The target is a nuclear transport factor 2 family protein from Mycobacterium sp.

Target sequence: MTDLAGSMGKLLAMWMDRDPQSRRSSIETYLAPDVEFRSPFGQARGYDELEKYSDFLQGKYPGTGFFVDGPVQVIGDYVRLPFVLKEHDGSTVATGQDFLRLAADGRAELMYAFFDE

Starting antibody Fv, numbered sequentially along each chain: VH: DVQLQESGPSLVKPSQTLSLTCSVTGDLSSVHLVSWIRKFPGNRLEYMGYVRIEGGTKYNPSLKSRISITRDTSKNQYYLDLNSVTTEDTATYYCANSDLDYWGQGTLVTVSA VL: DIVLTQSPATLSVTPGNSVSLSCRASQSIGVSLHWYQQKSHESPRLLIKYSYVLESGIPSRFRGRGRGTRFRLSINSVETEDFGMYFCQQDYIFPYTFGGGTKLEIK

Every statement about binding rests on a score predicted for a computed structure, and nothing here is measured.

The first candidate combines VH E54M, VH D99N and VL S32D, and is predicted to weaken binding. The mutations remove negative charge from CDR-H2 and CDR-H3 and add it to CDR-L1. Neither the starting design nor the candidate settles reliably on the target, so contacts cannot explain the difference.

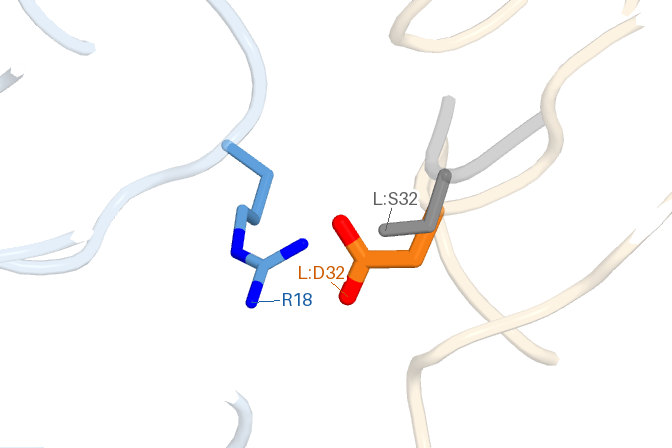
VL S32D beside target R18, with the old side chain in gray, the new in orange and target residues in blue. Only one of the repeated predictions is pictured each time, with dashes for its possible hydrogen bonds; the description keeps to bonds found in a majority of the models.

VH E54W with VL V31R and S32Y is also inferior by the score. All three side chains grow larger, but the binder's placement stays uncertain, and the starting design remains the current lead.

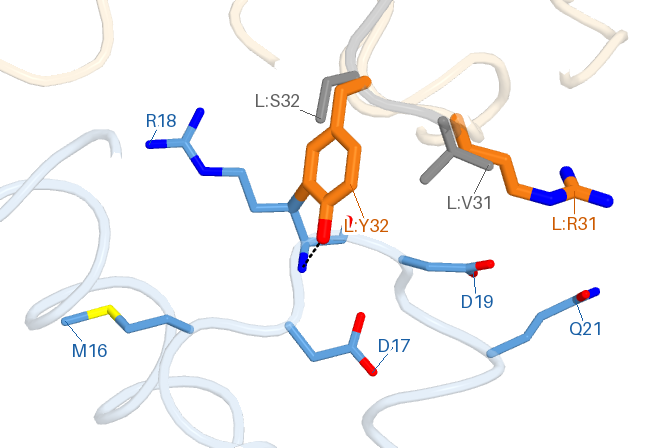
VL V31R and S32Y near target M16, D17, R18, D19 and Q21.

Combining VH R52I with VL S32R and Y52D is predicted to impair binding. Charges change in three loops, again without a dependable model of the complex from which to infer a cause.

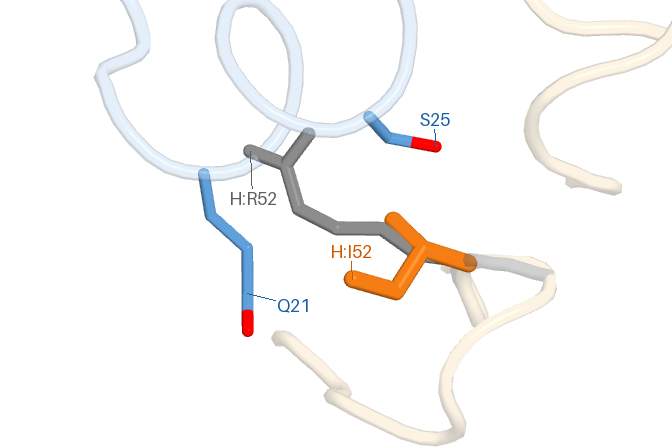
VH R52I near target Q21 and S25, with the old binder superposed on the new pose.

VH S29I alone is predicted to strengthen binding and gives a new current lead, whose interface can now be interpreted. The isoleucine makes no lasting contact with the target. Its branched, hydrophobic side chain may instead help to shape CDR-H1.

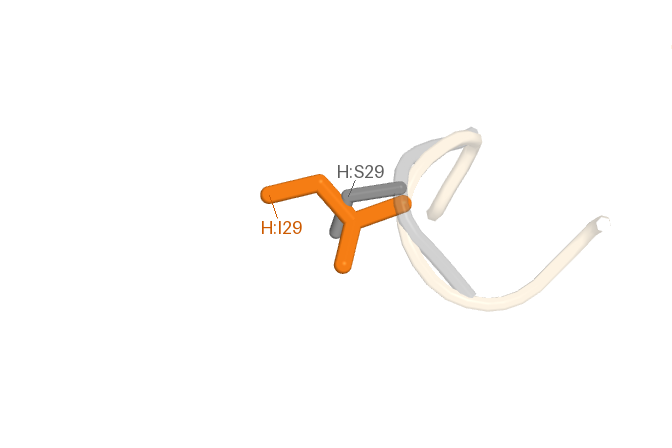
VH S29I, with no target residue near enough to draw.

The pair VH Y50F and VL Y92I is predicted to weaken binding greatly. In the current lead, VH Y50 only grazes target E87, while VL Y92 in CDR-L3 rests against target H88. The candidate has no reliable placement. Losing an aromatic partner for the histidine is a plausible cause, although the two mutations are not separated.

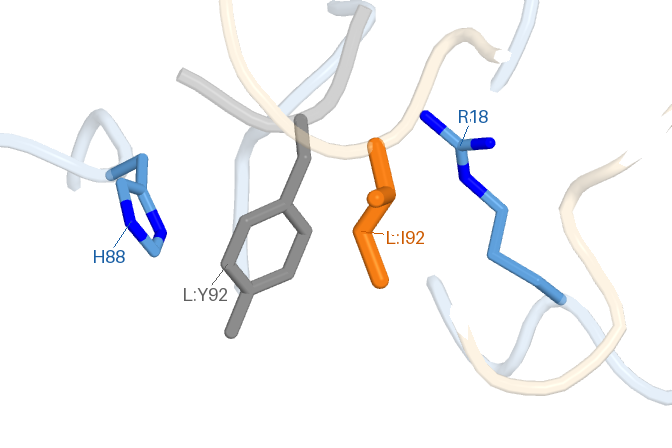
VL Y92I beside target R18 and H88.

VH I53L with VL S51G is superior by the score, and both are carried forward. These positions, in CDR-H2 and CDR-L2, have no persistent target contact before or after mutation, so the contacts leave the gain unexplained.

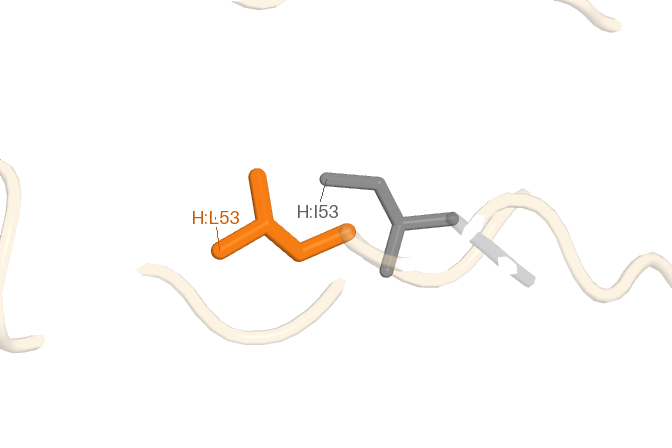
VH I53L, with no target residue within drawing range.

The next candidate adds VH T57A, VL G30D and VL S32D, is predicted to improve binding, and becomes the current lead. VH 57 and VL 30 make no sustained contact with the target in either form. VL S32 hydrogen-bonds to target R18, whereas the aspartate packs against it, and VL Y52 gains contact with target Q21. Acidic residues in CDR-L1 may complement the arginine's positive charge. However, S32D also belongs to the inferior first candidate and cannot be credited alone.

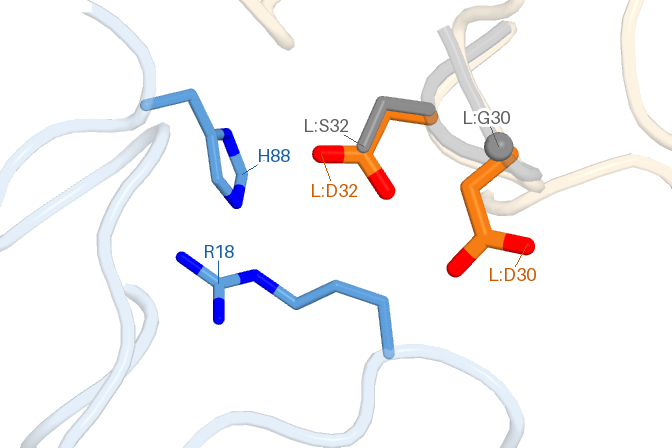
VL S32D and G30D near target R18 and H88.

A large loss of binding is predicted for VL Y50W with VL Y92N. In the current lead, VL Y50 of CDR-L2 lies against target R18, and VL Y92 meets target H88 through packing and a backbone hydrogen bond. The candidate no longer docks convincingly. Tryptophan may be too bulky beside the arginine, or asparagine too small to cover the histidine.

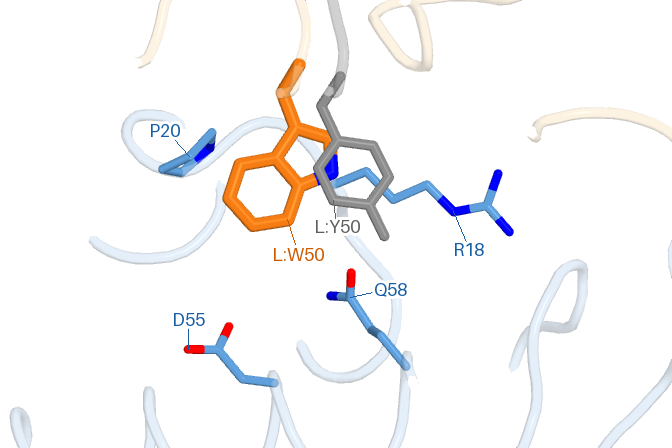
VL Y50W amid target R18, P20, D55 and Q58.

VH S98L with VL I93E is far inferior by the score. VH S98 in CDR-H3 brushes target G59, and VL I93 in CDR-L3 packs against target H88, but after mutation the placement is uncertain. Leucine may crowd the target helix at the glycine, while glutamate puts a charge where a hydrophobic side chain lay.

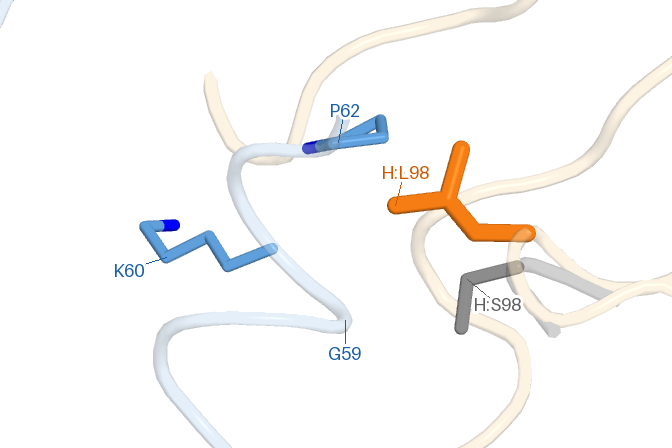
VH S98L near target G59, K60 and P62, with the candidate superposed on the earlier design's pose.

Together, VH Y50L and VH D99N are predicted to strengthen binding, and both enter the current lead. Their marginal contacts, with target E87 and G59 respectively, disappear. Elsewhere, VL D91 now packs against target P62 and forms a main-chain hydrogen bond with target G63. The gain may therefore come from better seating of CDR-L3 on this target loop.

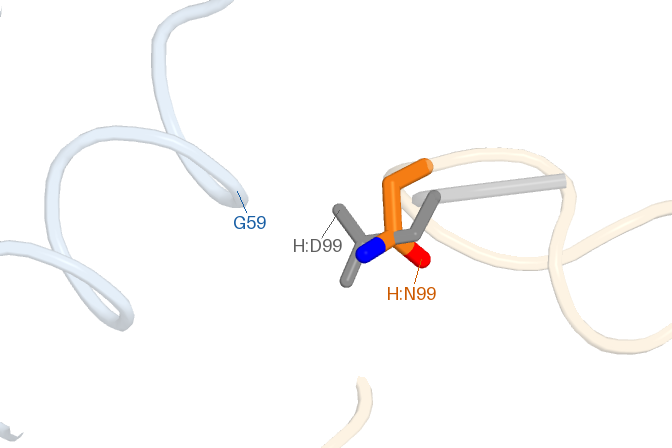
VH D99N beside target G59.

VH S98G with VL Y96Q is predicted to impair binding severely. In the current lead, VH S98 packs against target G59, while VL Y96 lies against target P62 and hydrogen-bonds to its backbone. The replacements only skim these partners. VH H32 gains contact with target G59, but VH L33 loses target P62 and VL Y52 loses target P20. Tyrosine probably suits VL 96 because it offers the proline both a flat ring and a hydrogen-bond donor, although the serine's removal may also contribute.

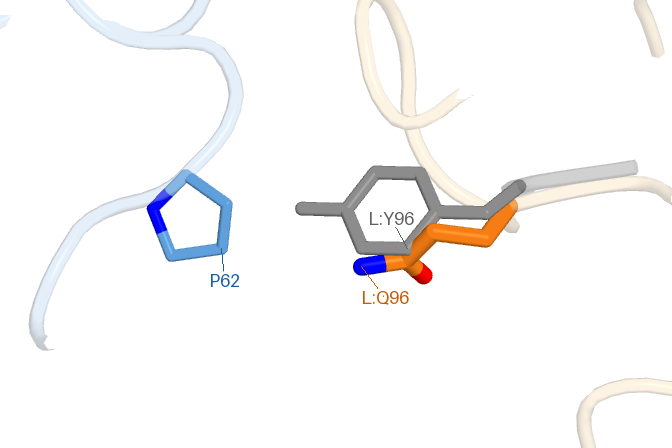
VL Y96Q beside target P62.

For VH R52D, VH E54I and VL Y50E, the prediction is much weaker binding. In the current lead's CDR-H2, R52 hydrogen-bonds to the backbone of target K60 and packs against target Y61, while VH E54 forms a salt bridge with that lysine. VL Y50 supports target R18. The candidate has no trustworthy placement. Aspartate lacks arginine's reach and hydrogen-bond donors, isoleucine cannot pair with a charge, and glutamate offers no ring, so any of the three could be responsible.

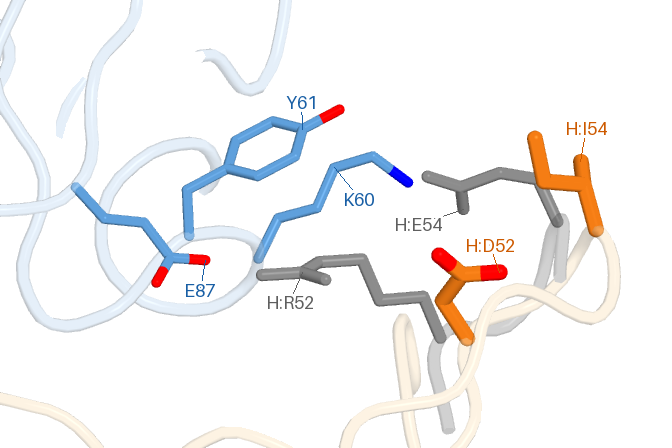
VH R52D and E54I near target K60, Y61 and E87, with the candidate superposed on the earlier design's pose.

VH S98I with VL D32N is predicted to weaken binding sharply. VH S98 sits against target G59, whereas VL D32 by now only grazes target R18, G63 and H88. The candidate's placement is again unreliable. Crowding by isoleucine would be consistent with the leucine result, but the lost negative charge in CDR-L1 may matter too.

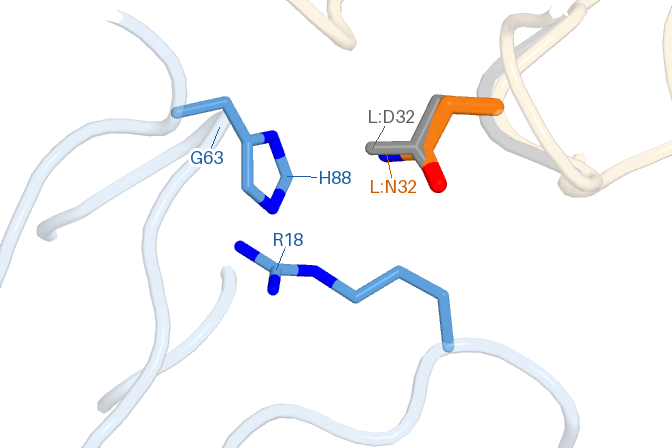
VL D32N near target R18, G63 and H88, with the candidate superposed on the earlier design's pose.

The single mutation VL D91H is inferior by the score. The main-chain hydrogen bond to target G63 survives, but packing against target P62 does not. VH R52 also loses target Y61, while VL V31 gains target D19. The larger ring appears to shift the binder, which suggests that the compact aspartate fits this loop better.

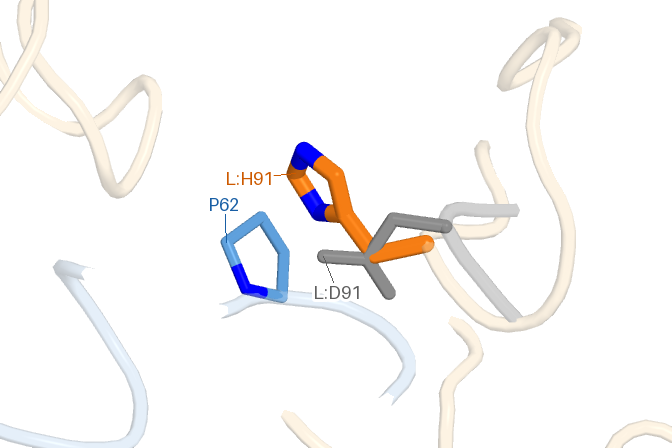
VL D91H beside target P62.

VH H32F with VL D32S is predicted to impair binding. Phenylalanine keeps the histidine's contacts from CDR-H1 to target F56 and K60 and adds target G59. The serine regains its hydrogen bond to target R18, while VL D91 forms a salt bridge with that arginine and leaves target P62. The new interactions may not make up for lost proline packing, a loss shared with VL D91H.

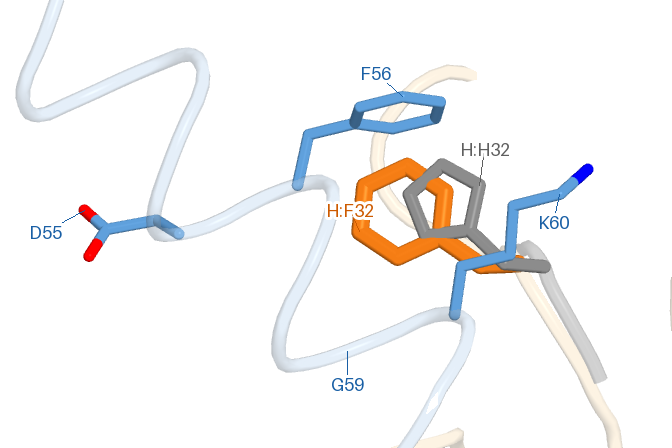
VH H32F amid target D55, F56, G59 and K60.

The best design overall is thus the current lead, carrying VH S29I, Y50L, I53L, T57A and D99N with VL G30D, S32D and S51G. It is far superior to the start by the score, and its interface is modelled with confidence.

Final sequence: VH: DVQLQESGPSLVKPSQTLSLTCSVTGDLISVHLVSWIRKFPGNRLEYMGLVRLEGGAKYNPSLKSRISITRDTSKNQYYLDLNSVTTEDTATYYCANSNLDYWGQGTLVTVSA VL: DIVLTQSPATLSVTPGNSVSLSCRASQSIDVDLHWYQQKSHESPRLLIKYGYVLESGIPSRFRGRGRGTRFRLSINSVETEDFGMYFCQQDYIFPYTFGGGTKLEIK

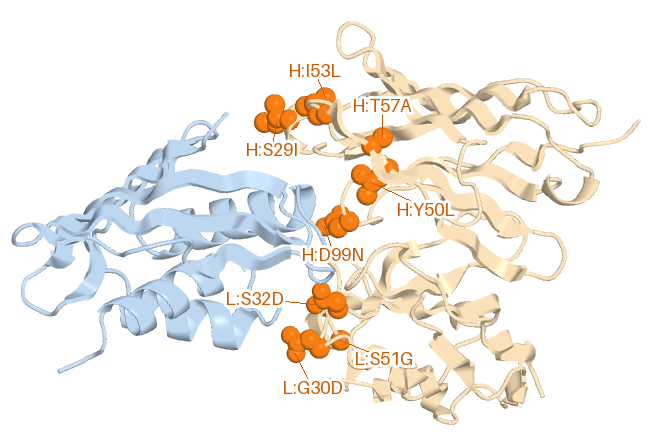
The final complex, with the target in pale blue, the binder in pale orange and side chains that differ from the start as orange spheres.

The predictions favor a binder that closely surrounds the target's helix end and loop from F56 to G63. Target P62 is held by hydrophobic VH L33, aromatic VL Y96 and compact VL D91, whose backbone also bonds to target G63. VH H32 covers target F56 and K60, and the small VH S98 meets target G59. CDR-H2 supplies long polar side chains: R52 for the backbone of target K60 and the ring of target Y61, acidic E54 for the charge of target K60, and basic K58 for target E87.

On the flanks, the models favor aromatic VL Y92 and hydrophobic VL I93 against target H88, and VL V31 and Y50 against target R18. VL Y52 and V53 cover target P20, while VL Y52 hydrogen-bonds to target D19 and framework VL R67 pairs with its charge.

The predictions argue against histidine at VL 91 and, less certainly because the mutations come in groups, against replacing the tyrosines at VL 50, 92 and 96, changing the size of VH 98, or removing the CDR-H2 charge pairing with target K60. The predicted gains come mostly from positions with little direct contact, which favors preserving the contact residues and adjusting those around them.